# Nanobody mutations against a Thermofilum nucleotidyltransferase

The target is a polymerase beta nucleotidyltransferase domain-containing protein from Thermofilum sp.

Target sequence: MDREILKIIRNSILDVAERYNIEIDRIILFGSRARGDHREDSDWDILIIVRDFYGKRVLDDFWLDVKRKLVGEGIISEILVVDREKYERYRHLTGFVYYWAEKEGILVT

Starting nanobody, numbered sequentially along the chain: QVKLQQSGGGLVQPGGSLRLSCAASESILNLDATGWYRQAPGNQRELVATIFKDGSLYYADSVKGRFTISRDNAKNTVYLQMNNLEPGDTAVYYCNLLKENPSHGLDEYWGQGTQVTVSS

A model of the two together, with the target as the first chain:
Amino acid sequence: MDREILKIIRNSILDVAERYNIEIDRIILFGSRARGDHREDSDWDILIIVRDFYGKRVLDDFWLDVKRKLVGEGIISEILVVDREKYERYRHLTGFVYYWAEKEGILVT
Amino acid sequence: QVKLQQSGGGLVQPGGSLRLSCAASESILNLDATGWYRQAPGNQRELVATIFKDGSLYYADSVKGRFTISRDNAKNTVYLQMNNLEPGDTAVYYCNLLKENPSHGLDEYWGQGTQVTVSS
């Protein structure tokens, strides 16, 4: 079940990214579902690392369309998008989700 | 738009002290991190110290025990107290304020920079 939902999440993200000409670097599941301490109704916490900074407006629109596509699949999600440069710059700071996604996350692609 | 005004800095002898200030034009209570970076000529900008929203602290190994970061939320100001300064601390110091944004990562706000020079 979780593998099928992750496949839907992955394919949805890749489909939207193609429409925006965005290159995906990595997709990471994090949070309770990655740790294995989730409830059945827990959100899907997803970090999307994109290759470049495509601009605030482009990334905001991409994020929204990913959220909308997942809602259409019946998936309640928390989607975070970051470019690789910002991820690398701040991934060592324990106060940010990037640290925990790298430490505890599961690579979806 | 958040604006940052840095103050402090200057020329100091080895072993001396300086306090840097960074005043924000808006409340810092909702920011996810506030901190200080430095950049010496020919080098990349490097992290010095960070204070997170929950009050937890980070210090680079090179400054531990000598530098103290703090904030005054009522004044929307972040401070860096630098003691026992060494020539290797010579750099332009930048304050940095960060707010997480789910759709494009982080909103970053940078101060104008202030020169700290430790005479050799």

All structures and outcomes here are computed predictions, untested by experiment.

## Round 1: N101L

How does N101L, in the nanobody's CDR3 loop, compare with the starting design?

Prediction: N101L is a poorer predicted binder. Asparagine and leucine both only graze target V81, so the contacts do not explain the difference. The starting design remains the incumbent, the best design so far.

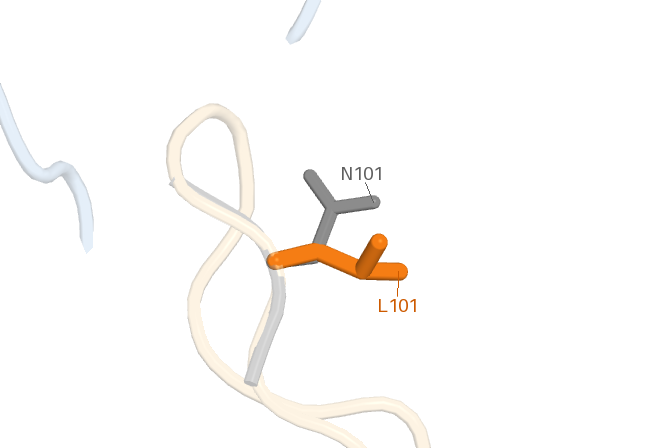
N101L, with the old side chain gray and the new one orange; target residues, blue in close-ups, are too distant to be drawn here. Each close-up shows one of several predicted models, with close polar atoms joined by dashes; the description keeps to bonds found in a majority of the models.

## Round 2: H104D

What happens when CDR3 takes the mutation H104D?

Prediction: H104D is less likely to bind, by the model, and is dropped. The histidine rests against target K56 and L59 and hydrogen-bonds to target D60, whereas the variant cannot be placed reliably. Aspartate plausibly gives up the ring's packing while bringing a negative charge close to D60.

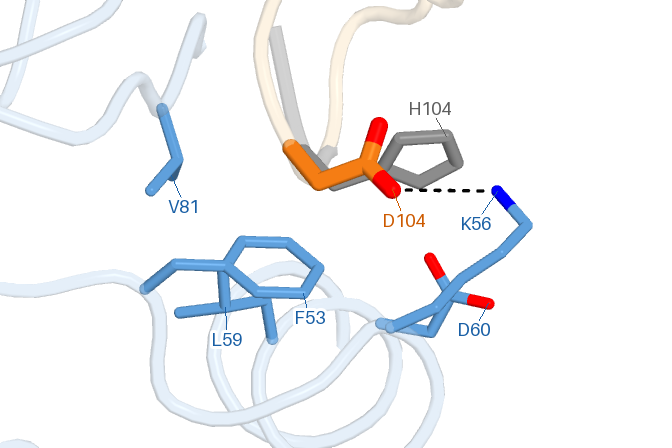
H104D with target F53, K56, L59, D60 and V81.

## Round 3: E108R

What does the charge reversal E108R, in CDR3, do?

Prediction: E108R is predicted to bind far worse and is discarded. The glutamate forms a salt bridge with target R89, and both hydrogen-bonds to and lies against target Y90. The variant has no dependable pose, perhaps because arginine replaces attraction to R89 with repulsion.

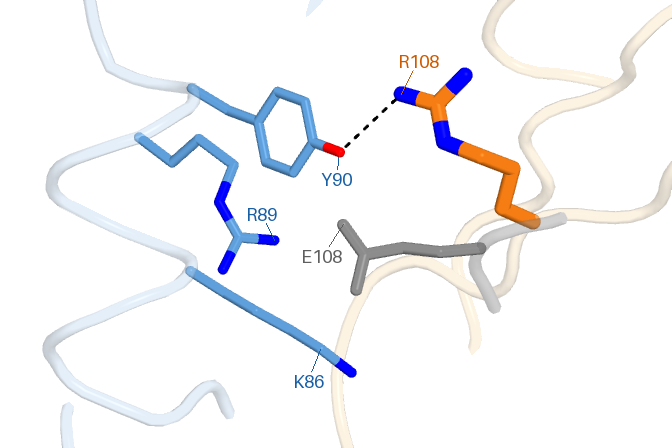
E108R with target K86, R89 and Y90.

## Round 4: E108K

How does lysine fare at that position, in E108K?

Prediction: The modelled interaction gets much weaker with E108K, so the incumbent stays. Again the pose is uncertain. Like arginine, lysine is positive and cannot take over the glutamate's pairing with target R89.

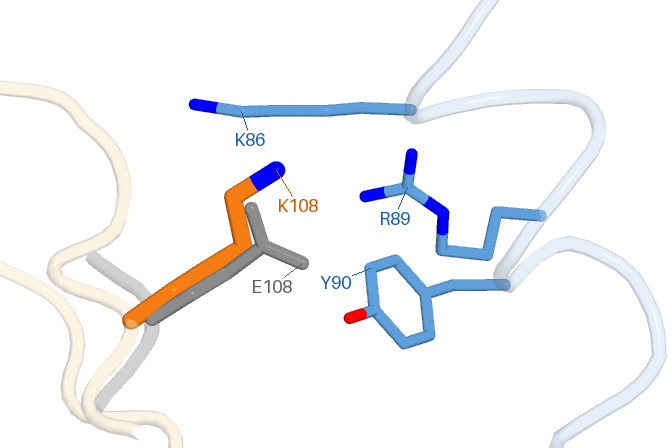
E108K laid onto the earlier design's pose, with target K86, R89 and Y90.

## Round 5: F52Y

What is the effect of adding a hydroxyl in CDR2 with F52Y?

Prediction: F52Y is predicted to bind better and becomes the incumbent. Tyrosine keeps phenylalanine's packing against target L93 and G95 and adds a hydrogen bond to the backbone of target T94. That bond likely accounts for the gain, which comes even though nanobody E100 loses touch with target F96.

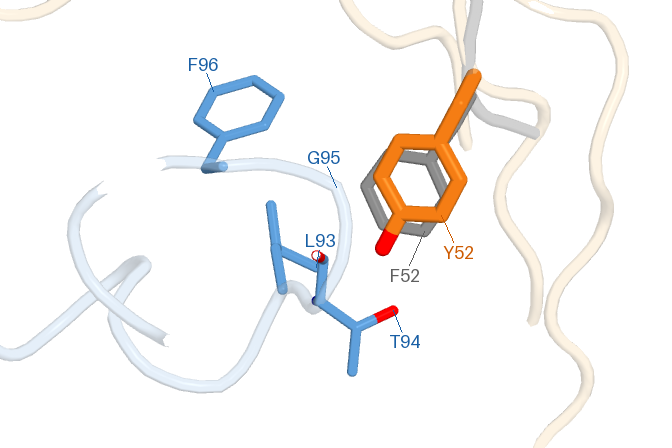
F52Y with target L93, T94, G95 and F96.

## Round 6: D32V

How does D32V, in CDR1, compare with the incumbent?

Prediction: The predicted effect of D32V is negative, and it is not kept. Valine sits against target F96 just as aspartate does, but other contacts shift. Nanobody S103 and H104 gain hydrogen bonds to target V81, and H104 also to target Y98. Meanwhile nanobody A33 leaves F96, and Y52 loses its hold on target T94 and G95. These losses may outweigh the gains.

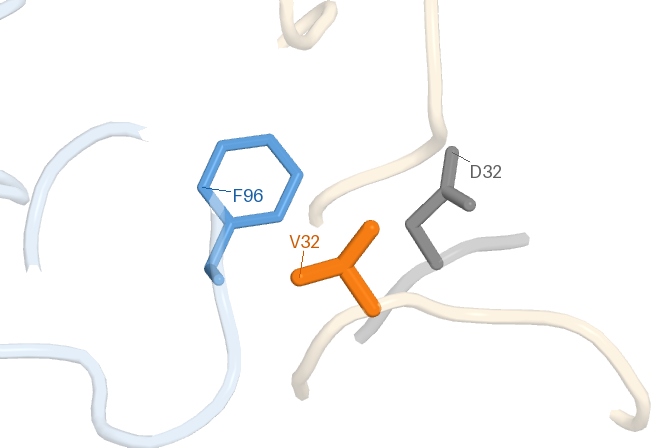
D32V with target F96.

## Round 7: E108K

What does E108K do in the design that carries F52Y?

Prediction: E108K is again a far poorer predicted binder and is rejected. The model finds no convincing placement, suggesting that Y52 cannot make up for losing the glutamate's bonds to target R89 and Y90.

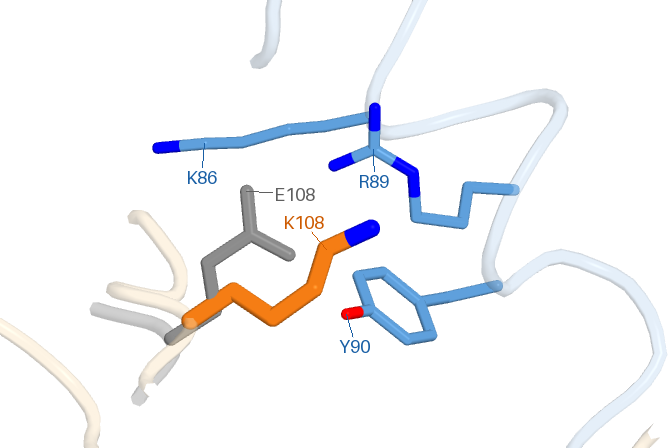
E108K laid onto the earlier design's pose, alongside target K86, R89 and Y90.

## Round 8: G105L

What follows from giving a CDR3 glycine a side chain with G105L?

Prediction: G105L is much less likely to bind, by the model, and the incumbent holds. Glycine makes a backbone-to-backbone hydrogen bond with target V81. Leucine instead presses against target K56, L59 and V81. Nanobody P102 also loses its backbone bond to V81, and H104 replaces P102 and S103 against target W63. The added bulk seems to disrupt the loop's fit.

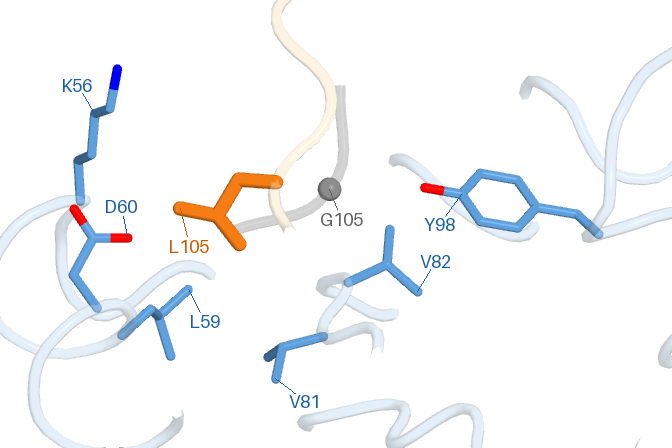
G105L with target K56, L59, D60, V81, V82 and Y98.

## Round 9: E108Y

How does an aromatic ring fare in E108Y?

Prediction: E108Y has a strongly negative predicted effect and is set aside. Its pose is unresolved. Tyrosine could in principle pack and hydrogen-bond near target Y90, but it offers target R89 no negative charge.

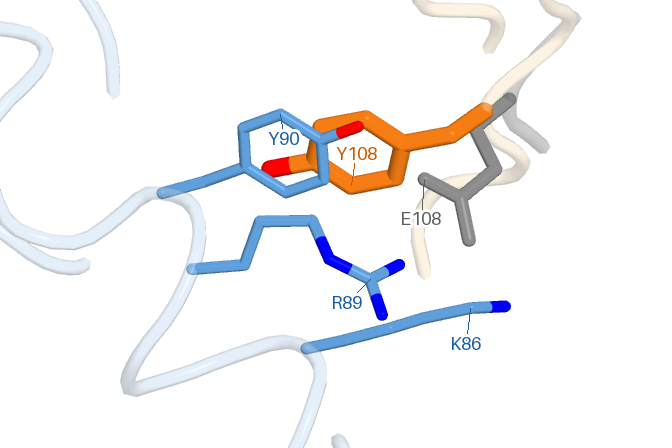
E108Y laid onto the earlier design's pose, with target K86, R89 and Y90.

## Round 10: Y52R

What does Y52R, in CDR2, do to the incumbent?

Prediction: With Y52R the modelled interaction gets weaker, so tyrosine stays. Arginine hydrogen-bonds to the backbone of target T94 and G95 and still rests on G95, but loses the packing against target L93. Elsewhere, nanobody D32 leaves target F96 and E108 gains contact with target K86. Hydrogen bonding here appears most useful when a ring's packing comes with it.

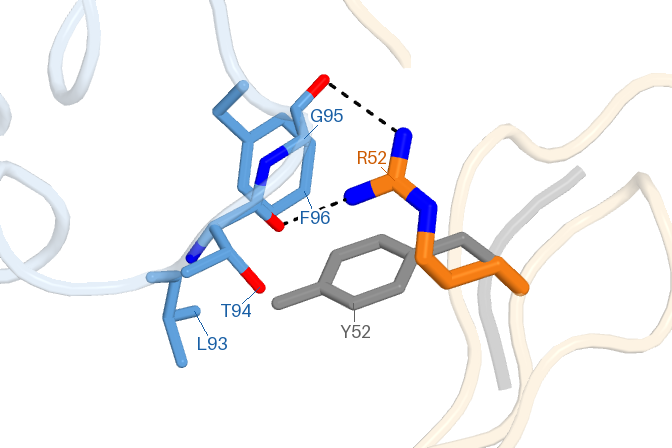
Y52R with target L93, T94, G95 and F96.

## Round 11: G105V

What happens with the branched side chain of G105V?

Prediction: G105V is predicted to bind much worse and is dropped. Valine touches target L59, but both it and nanobody P102 lack the earlier backbone bonds to target V81. P102 also leaves target W63, which nanobody S103 and H104 engage in new ways. H104 loses target K56, while nanobody L47 meets target L93. As with leucine, the loop seems to need glycine's small size or backbone freedom.

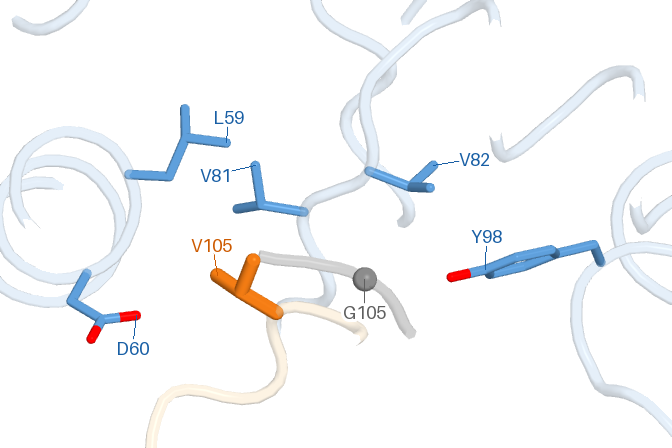
G105V with target L59, D60, V81, V82 and Y98.

## Round 12: N101Y

How does N101Y, in CDR3, compare with the incumbent?

Prediction: N101Y is more likely to bind, by the model, and joins F52Y in the incumbent. Asparagine brushes target D60 and V81, and tyrosine brushes only V81. Such faint contacts leave the improvement unexplained.

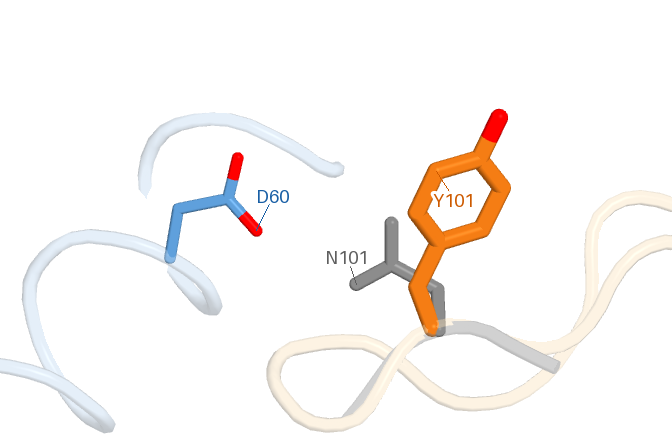
N101Y with target D60.

## Round 13: P102G

What does swapping a rigid CDR3 residue for a flexible one do in P102G?

Prediction: P102G is a much poorer predicted binder and is not kept. Proline nestles against target W63 and L80 and shares a backbone hydrogen bond with target V81, while glycine makes no lasting contact. Nanobody S103 also loses target D60 and W63. New packing appears, with nanobody Y52 on target F96, Y101 on K56 and H104 on W63, but apparently cannot replace the lost anchor.

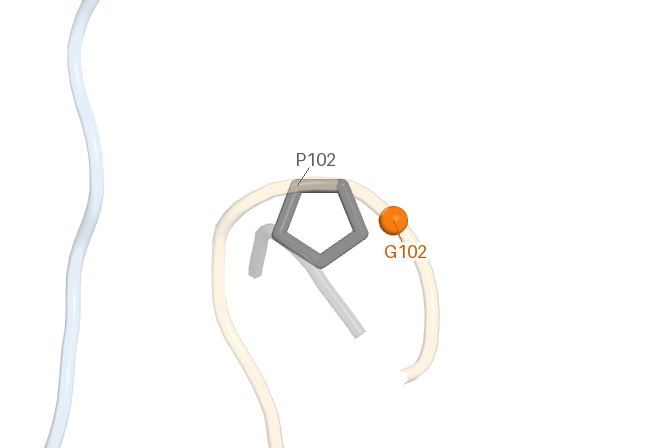
P102G, with the old binder laid onto the new pose and no target residue near enough to draw.

## Round 14: Y101F

What is the effect of removing a hydroxyl with Y101F?

Prediction: Y101F is predicted to bind about as well, and tyrosine is retained. Both rings merely skim target V81. The hydroxyl seems dispensable, though the contacts do not show why aromatic residues do better here than asparagine or leucine.

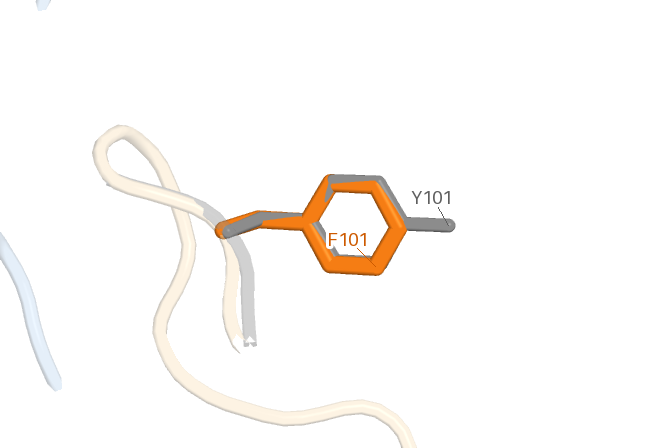
Y101F, with no target residue near enough to draw.

## Round 15: E108Q

How does glutamate's neutral counterpart fare in E108Q?

Prediction: The modelled interaction gets far weaker with E108Q, which is discarded. In the incumbent, glutamate lies against target K86, pairs with R89 and hydrogen-bonds to Y90; the variant has no trustworthy pose. Glutamine keeps nearly the same shape, so the negative charge, missing from every replacement tried, is probably what matters.

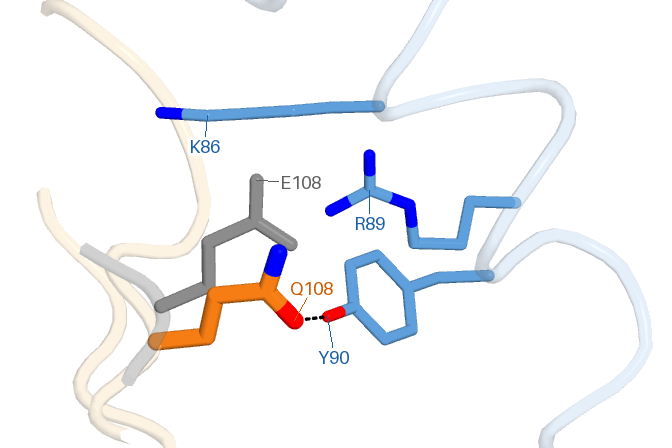
E108Q with target K86, R89 and Y90.

## Round 16: Y58E

What happens when CDR2 takes the mutation Y58E?

Prediction: Y58E is a far better predicted binder and is carried forward with F52Y and N101Y. Tyrosine has no consistent contact with the target. Glutamate rests against target T94 and hydrogen-bonds to both its side chain and its backbone. A carboxylate is a good acceptor for hydroxyl and amide groups, so it likely turns an idle position into an anchor.

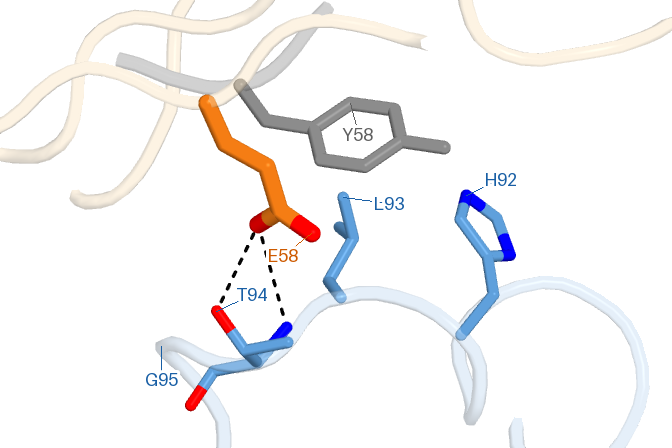
Y58E with target H92, L93, T94 and G95.

## Round 17: P102V

How does valine compare with proline in P102V?

Prediction: The predicted effect of P102V is neutral, and the incumbent is unchanged. Valine loses contact with target L80 but preserves the packing on target W63 and the backbone bond to target V81. Taken with the glycine result, this suggests that a compact nonpolar side chain matters more than proline's ring.

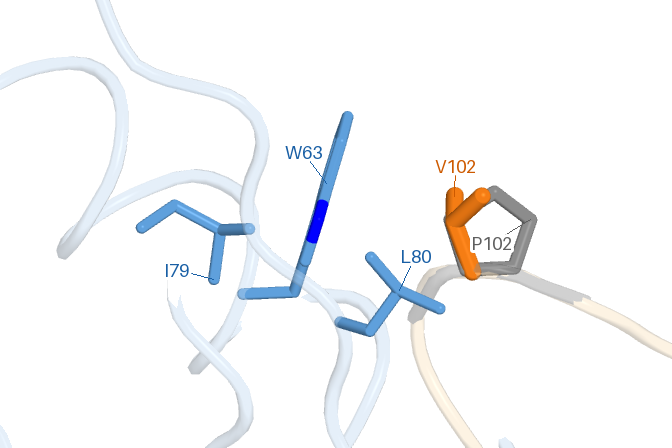
P102V with target W63, I79 and L80.

## The resulting design

The best design overall carries F52Y+Y58E+N101Y. It is predicted to bind far better than the start, with a confidently modelled interface.

Its sequence: QVKLQQSGGGLVQPGGSLRLSCAASESILNLDATGWYRQAPGNQRELVATIYKDGSLEYADSVKGRFTISRDNAKNTVYLQMNNLEPGDTAVYYCNLLKEYPSHGLDEYWGQGTQVTVSS

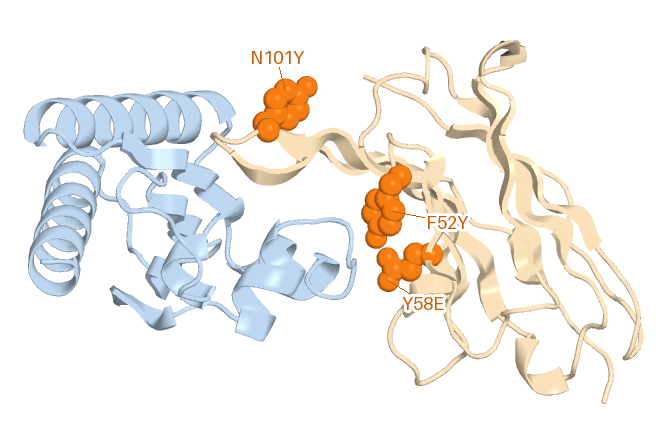
The whole final complex, with the target pale blue, the nanobody pale orange and the side chains that differ from the start as orange spheres.

## What this target wants from a binder

The predictions favor a CDR3 that pairs its backbone with target V81, using glycine at 105 and a compact nonpolar residue, proline or valine, at 102 against target W63. They favor glutamate at 108 for target R89 and Y90, and histidine over aspartate at 104 near target D60. An aromatic residue is preferred at 101, for reasons the contacts leave open.

Along the target loop from H92 to F96, they favor tyrosine at nanobody position 52, which combines packing with hydrogen bonding, and glutamate at 58 to engage target T94. Nanobody D32, A33, L98 and L106 gather around target F96. Nanobody Y37 and L47 meet target H92, N96 bonds to Y90, S103 to D60, and D107 pairs with K56. Of these supporting positions, only 32 is varied, and aspartate fares better there than valine.

The changes to avoid, by the model, are removing the negative charge at 108, adding bulk at 105, stripping the side chain from 102, placing an acid at 104, leucine at 101, and trading the ring at 52 for arginine.